Engineer: The surface this minibinder covers is a largely hydrophobic patch of helices, with charged residues along it and adjoining strands and loops. It belongs to integration host factor subunit alpha from Alphaproteobacteria.

The target sequence is: MSKTITRADLSESVAQRAGLSKAEATRLTDRMFELIGEALMSGETVKLTGFGSLQVRARAERIGRNPRTGKEHIISPRNTVVLTPGQHLRQTLDDLKR

The starting binder is: PSFVEELIEKYKNLSSGGRIELFSSVMIQIRKKYGSLEEAMRQLKRFYKRLKKEDPGDADVFLLLVLPFGEDVFPDKNFNAREFVRFLLQ

Computed backbone of the complex, before any changes:
Amino acid sequence: MSKTITRADLSESVAQRAGLSKAEATRLTDRMFELIGEALMSGETVKLTGFGSLQVRARAERIGRNPRTGKEHIISPRNTVVLTPGQHLRQTLDDLKR
Amino acid sequence: PSFVEELIEKYKNLSSGGRIELFSSVMIQIRKKYGSLEEAMRQLKRFYKRLKKEDPGDADVFLLLVLPFGEDVFPDKNFNAREFVRFLLQ
């Protein structure tokens, strides 16, 4: 059973839980992701109280290897986004092991 | 100046990341500030309406961010997200 939750799945859940149309729920979720994206692109940490935080992390220049030929080459630095769960989320995850 | 007005002034001076953090914590701050559930809910609605006047898009983000935490903040009520949203939108 696949459990990949899509953006559309989130919008549907919002619509059902809040009593909103699909169009309204999509507008709300799209706007939220836009604002989060704006904050991350500016280099800010996004803190979601009760859930966790999202940070932009720079990845250093690396040496990569072509697995077919064994040749090494420079892999350019890249930025990534890392989620750090907050205390409440960590407690919820711990409760899942029971 | 009211507590809600203080929150709105803070909002105006925050970056995008700061605004997201504020929105995710406003329910907790209002609930802590006001002793009665009825008064806290009224003040939360005032915050939402004031925020909507400042930026309807940011008010949409706030509305979405409060949905998952209603039961955690107001546990002595059978808090229903549909009723909560309906209350705020009035």
């Amino acid at each position: 059973m696949s459990k990949t939750i899509t953006r559309a799945d989130l919008s549907e859940s919002v619509a059902q839980r809040a009593g909103l149309s699909k169009a309204e729920a999509t507008r709300l979720t799209d706007r939220m992701f836009e604002l989060i994206g704006e904050a991350l692109m500016s280099g800010e940490t996004v803190k979601l109280t009760g859930f966790g935080s999202l940070q932009v992390r720079a990845r250093a220049e690396r040496i990569g290897r072509n697995p077919r030929t064994g040749k090494e080459h420079i892999i350019s630095p890249r930025n990534t986004v890392v989620l750090t769960p907050g205390q409440h989320l960590r407690q919820t995850l711990d409760d899942l092991k029971r | 100046p009211s507590f809600v007005e203080e929150l709105i002034e803070k909002y105006k001076n925050l970056s995008s990341g700061g605004r997201i953090e504020l929105f995710s914590s406003v329910m907790i701050q209002i609930r802590k500030k006001y002793g009665s559930l009825e008064e806290a809910m009224r003040q939360l609605k005032r915050f939402y309406k004031r925020l909507k006047k400042e930026d309807p898009g940011d008010a949409d983000v706030f509305l979405l961010l409060v949905l998952p935490f209603g039961e955690d903040v107001f546990p002595d009520k059978n808090f229903n997200a549909r009723e909560f949203v309906r209350f705020l939108l009035q």

How are its mutants judged?

Analyst: Every effect comes from comparing modelled interfaces, so structures and outcomes alike are computed, not measured. Each mutant is made from the current lead and compared with it.

Engineer: What does Asp60→Glu do, in the binder's fourth helix?

Analyst: It is predicted to be harmful. Asp60 forms a salt bridge with target Arg27 and rests against target Leu28, whereas the mutant has no reliable placement on the target. Glutamate keeps the charge but adds a methylene, which suggests that reach matters here.

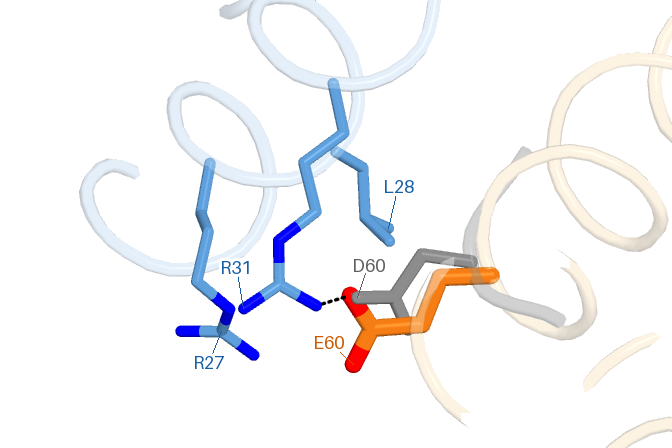
Asp60→Glu beside target Arg27, Leu28 and Arg31, with the old side chain gray, the new one orange and target residues blue. In every panel, a dashed line is a polar contact in that particular model; a bond that most other predictions lack is treated as absent in the text.

Engineer: And Ile20→Phe, in the second helix?

Analyst: That mutant is less likely to bind, by the model. Ile20 nestles against target Leu35, Ile36 and Val46, and with phenylalanine the docking becomes uncertain. Both are hydrophobic, so the ring is probably the wrong size or shape for this spot.

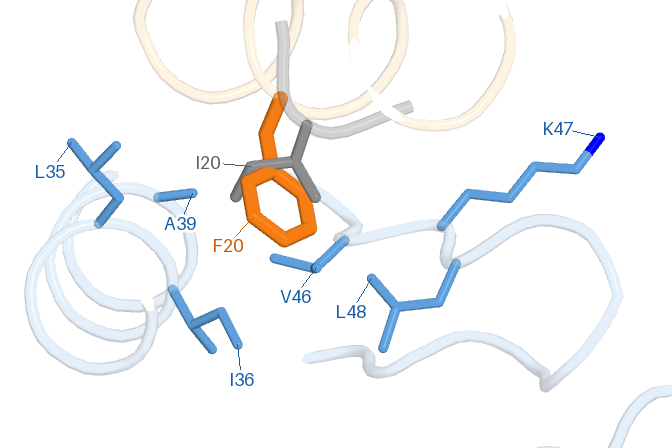
Ile20→Phe among target residues including Leu35, Ile36 and Val46.

Engineer: How about Arg82→Val, in the fifth helix?

Analyst: It is expected to hurt. Arg82 hydrogen-bonds to the backbone of target Gln16, makes a backbone-to-backbone bond with target Arg17, and lies against target Ala18 and Gly19. Valine yields no convincing complex, perhaps because a short, branched side chain cannot span that stretch and suits a helix less well.

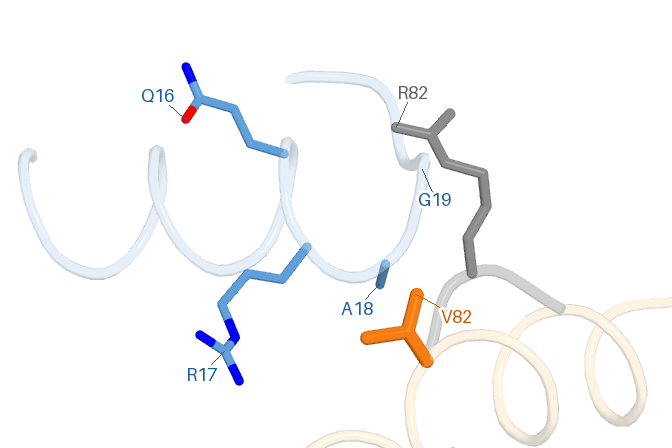
Arg82→Val with target Gln16, Arg17, Ala18 and Gly19.

Engineer: What happens with Gly17→Asn, early in the second helix?

Analyst: The prediction is that it is harmful. The backbone of binder Gly17 hydrogen-bonds to target Glu44, but with asparagine the model cannot settle on a bound arrangement. Such a close backbone approach may leave little room for a side chain.

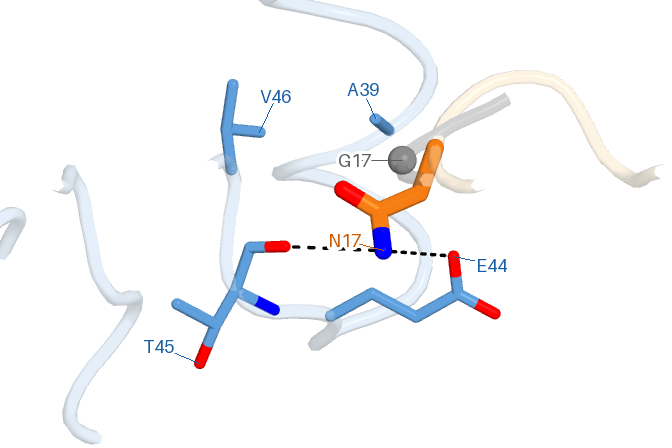
Gly17→Asn near target Ala39, Glu44, Thr45 and Val46.

Engineer: And Gly17→Ala at the same position?

Analyst: This is also expected to hurt. The arrangement that brings the binder's backbone to target Glu44 is again in doubt. Alanine usually favors a helix more than glycine does, so I infer that even a methyl group crowds the site.

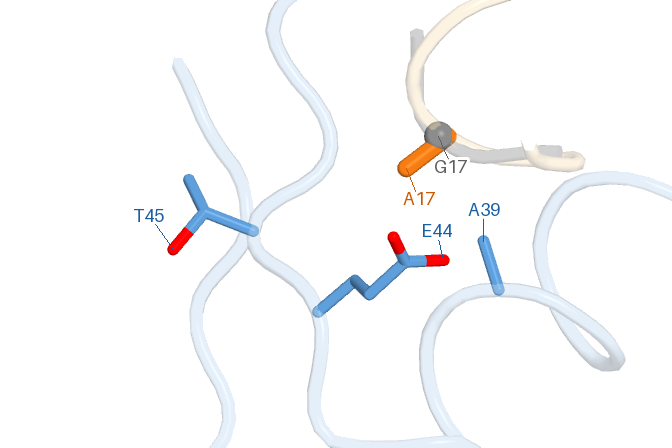
Gly17→Ala near target Ala39, Glu44 and Thr45.

Engineer: Back in the fourth helix, what about Asp60→Gln?

Analyst: By the model, binding is less likely. Neutral glutamine cannot reproduce aspartate's salt bridge to target Arg27, and no dependable complex emerges. It shares glutamate's extra length, so size and charge may both contribute. The starting binder remains the current lead.

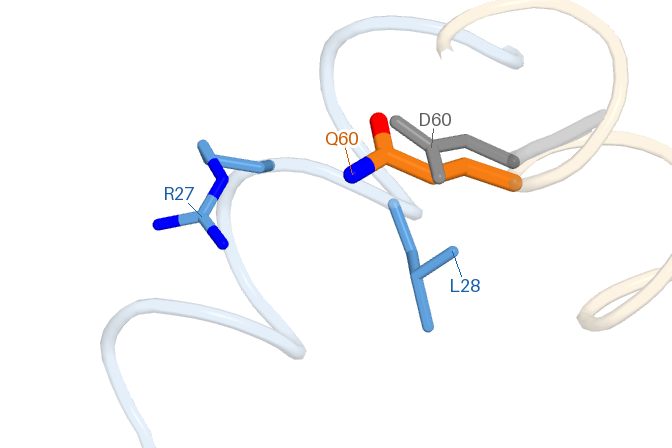
Asp60→Gln beside target Arg27 and Leu28.

Engineer: How does Ser16→Ala fare, at the start of the second helix?

Analyst: It is predicted to be helpful, and this mutant becomes the current lead. Serine touches target Ala39, while alanine also meets target Leu35 and Glu38. Elsewhere, binder Asp60 gains contact with target Arg31. A small nonpolar group plausibly sits more snugly against this target helix than a hydroxyl does.

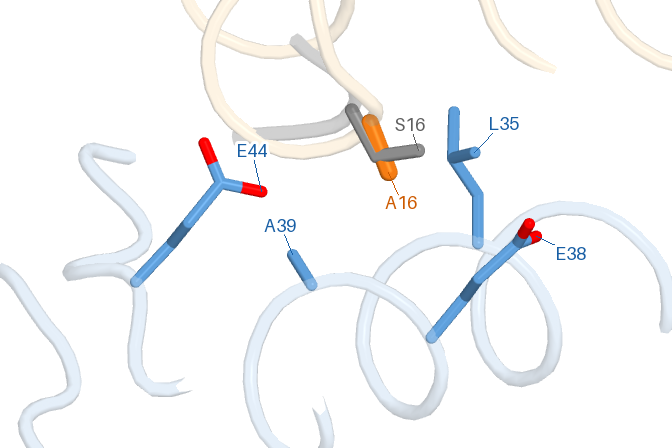
Ser16→Ala with target Leu35, Glu38, Ala39 and Glu44.

Engineer: With Ala16 in place, what does Asp60→Lys do?

Analyst: It is expected to hurt badly. Aspartate pairs with target Arg27 and lies against target Leu28 and Arg31, while the lysine mutant cannot be placed with confidence. A long, positive side chain is probably repelled by those arginines. Taken together, the substitutions here point to a need for a short acid.

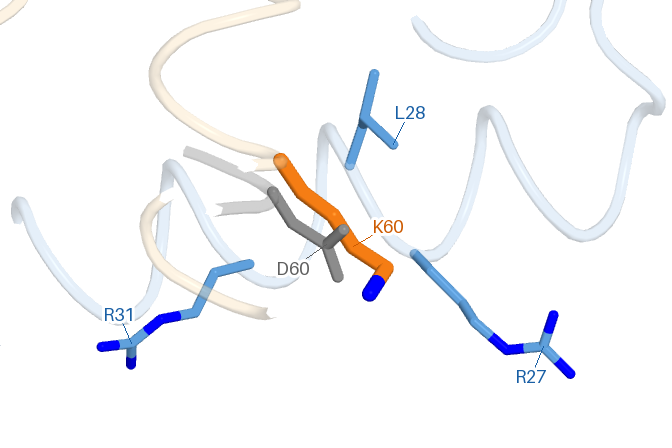
Asp60→Lys beside target Arg27, Leu28 and Arg31.

Engineer: And Phe69→Met, in the loop after the fourth helix?

Analyst: That is predicted to be harmless but no real help, so the current lead stands. Phenylalanine touches target Thr49 and Gly50, and methionine keeps only Thr49. The ring's contact with this target loop seems to add little.

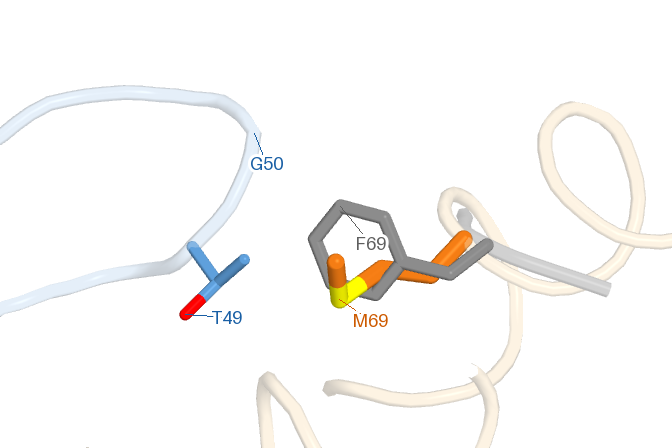
Phe69→Met next to target Thr49 and Gly50.

Engineer: What about Leu67→Ile, in the fourth helix?

Analyst: The model makes this mutant more likely to bind, and Ile67 is carried forward. Both isomers rest on target Ala18, so the contacts do not explain the gain. Moving the branch closer to the backbone may alter the local fit.

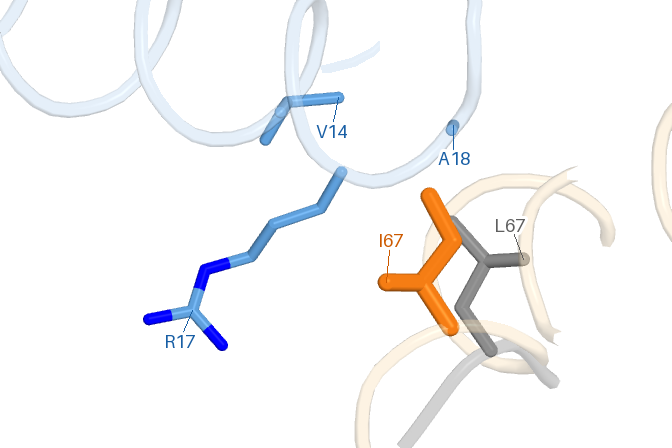
Leu67→Ile with target Val14, Arg17 and Ala18.

Engineer: How does Ala81→Leu come out, in the fifth helix?

Analyst: It is expected to help, and it joins Ala16 and Ile67 in the current lead. Either side chain only grazes target Arg17, and binder Leu64 loses contact with target Thr29. Nothing in those contacts accounts for the improvement.

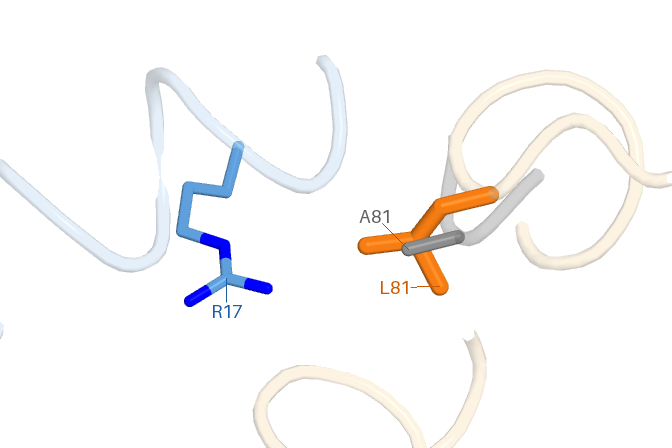
Ala81→Leu beside target Arg17.

Engineer: Returning to the loop, what does Phe69→Gln do?

Analyst: The predicted effect is neutral, and Phe69 stays. In the current lead the ring only brushes target Thr49, Gly50 and Phe51, and glutamine finds no lasting partner. Binder Leu64 regains target Thr29, while binder Glu71 loses a salt bridge to target Arg17. As with methionine, the position appears tolerant.

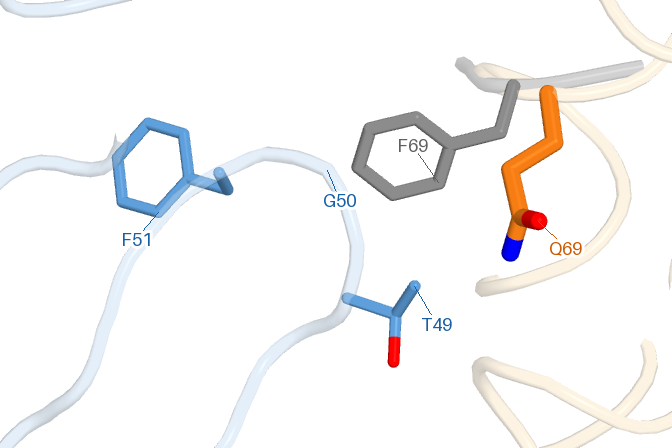
Phe69→Gln near target Thr49, Gly50 and Phe51.

Engineer: And Leu65→Phe, in the fourth helix?

Analyst: This mutant is far less likely to bind, by the model, and is set aside. Leucine lightly touches target Met32 and Leu48. Phenylalanine makes fuller contact with Leu48, and binder Leu64 picks up target Thr29, so the contacts leave the large loss unexplained. The ring might disturb the packing of the binder's own helices.

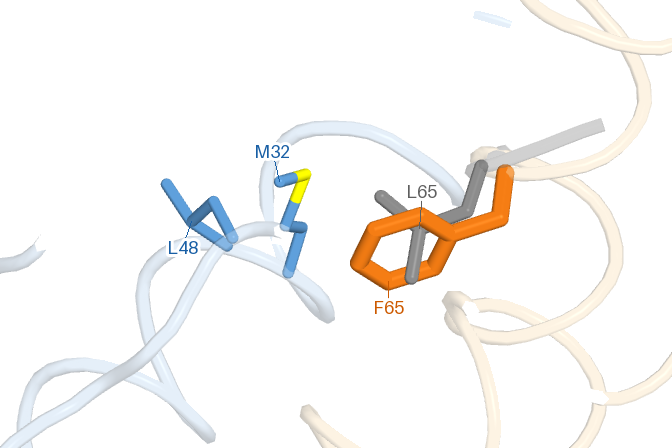
Leu65→Phe with target Met32 and Leu48.

Engineer: What is the result for Gly17→Pro, in the second helix?

Analyst: It is predicted to be very harmful, so glycine stays. In place of a complex with a backbone hydrogen bond to target Glu44, there is no trustworthy docking. Proline has no backbone amide hydrogen to donate, and its ring adds bulk where alanine and asparagine already seem too large.

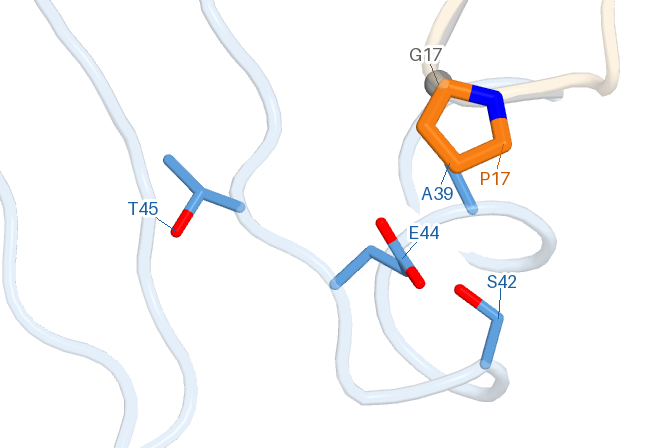
Gly17→Pro near target Ala39, Ser42, Glu44 and Thr45.

Engineer: How about Leu64→Phe, in the fourth helix?

Analyst: This substitution is expected to help, and it enters the current lead. Leucine sits against target Val14, Leu28 and Met32. Phenylalanine keeps those and adds target Thr29, while binder Arg19 gains contact with target Leu35. The broader ring probably fills this hydrophobic surface between target helices more completely.

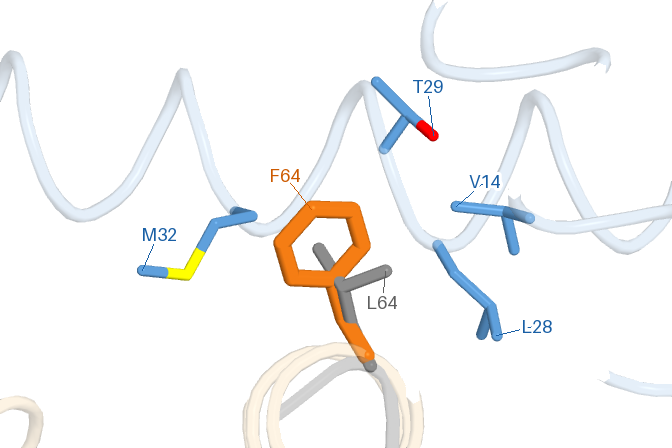
Leu64→Phe among target Val14, Leu28, Thr29 and Met32.

Engineer: And Leu81→Lys, in the fifth helix?

Analyst: The model predicts harm, so Leu81 is kept. In the current lead, leucine rests against target Arg17. Lysine does too, but brings a positive charge close to it. Binder Glu71 loses its salt bridge to that arginine, binder Ile67 loses its backbone hydrogen bond to it, and binder Glu21 loses its salt bridge to target Lys47. Repulsion may displace the arginine and unsettle the wider interface.

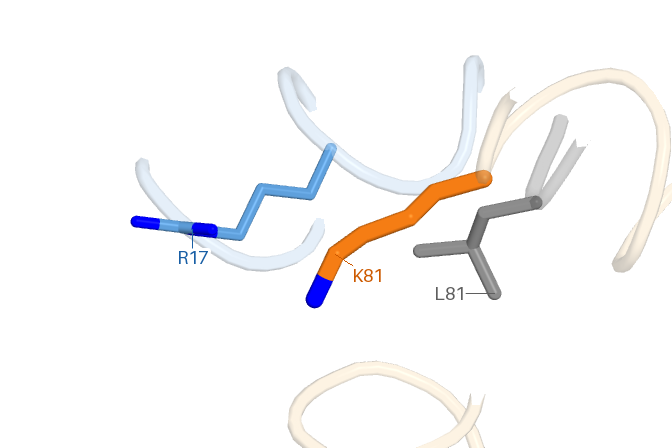
Leu81→Lys beside target Arg17.

Engineer: Which design comes out best overall?

Analyst: The one combining Ser16→Ala, Leu64→Phe, Leu67→Ile and Ala81→Leu. By the model it is far more likely to bind than the starting binder, and its interface is predicted with confidence.

Its sequence is: PSFVEELIEKYKNLSAGGRIELFSSVMIQIRKKYGSLEEAMRQLKRFYKRLKKEDPGDADVFLFLVIPFGEDVFPDKNFNLREFVRFLLQ

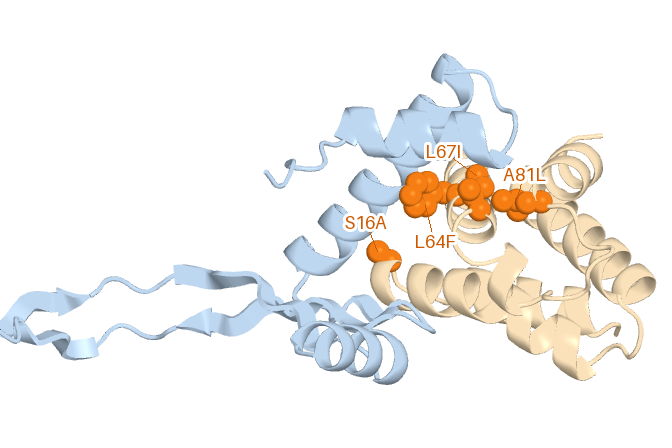
The whole final complex, with the target pale blue, the binder pale orange and the side chains that differ from the start as orange spheres.

Engineer: So what does this target want from a binder?

Analyst: The predictions favor a closely fitted hydrophobic center. That means an aromatic ring at binder position 64 against target Val14, Leu28, Thr29 and Met32, and isoleucine at 20 against target Leu35, Ile36 and Val46. Around it, they favor alanine at 16, isoleucine at 67 and leucine at 81.

For polar contacts, they favor glycine at binder position 17 approaching target Glu44, aspartate at 60 pairing with target Arg27, and arginine at 82 reaching the backbone of target Gln16. Binder Ser24 also hydrogen-bonds to target Thr49, and binder Arg19, Glu21 and Glu71 pair with target Glu38, Lys47 and Arg17 respectively, though no mutant tests those binder positions.

Binder position 69 looks permissive. The predictions argue against any side chain at 17, longer or positive residues at 60, valine at 82, and a positive charge at 81. They also disfavor phenylalanine at 20 and 65, so hydrophobic bulk has to be judged site by site.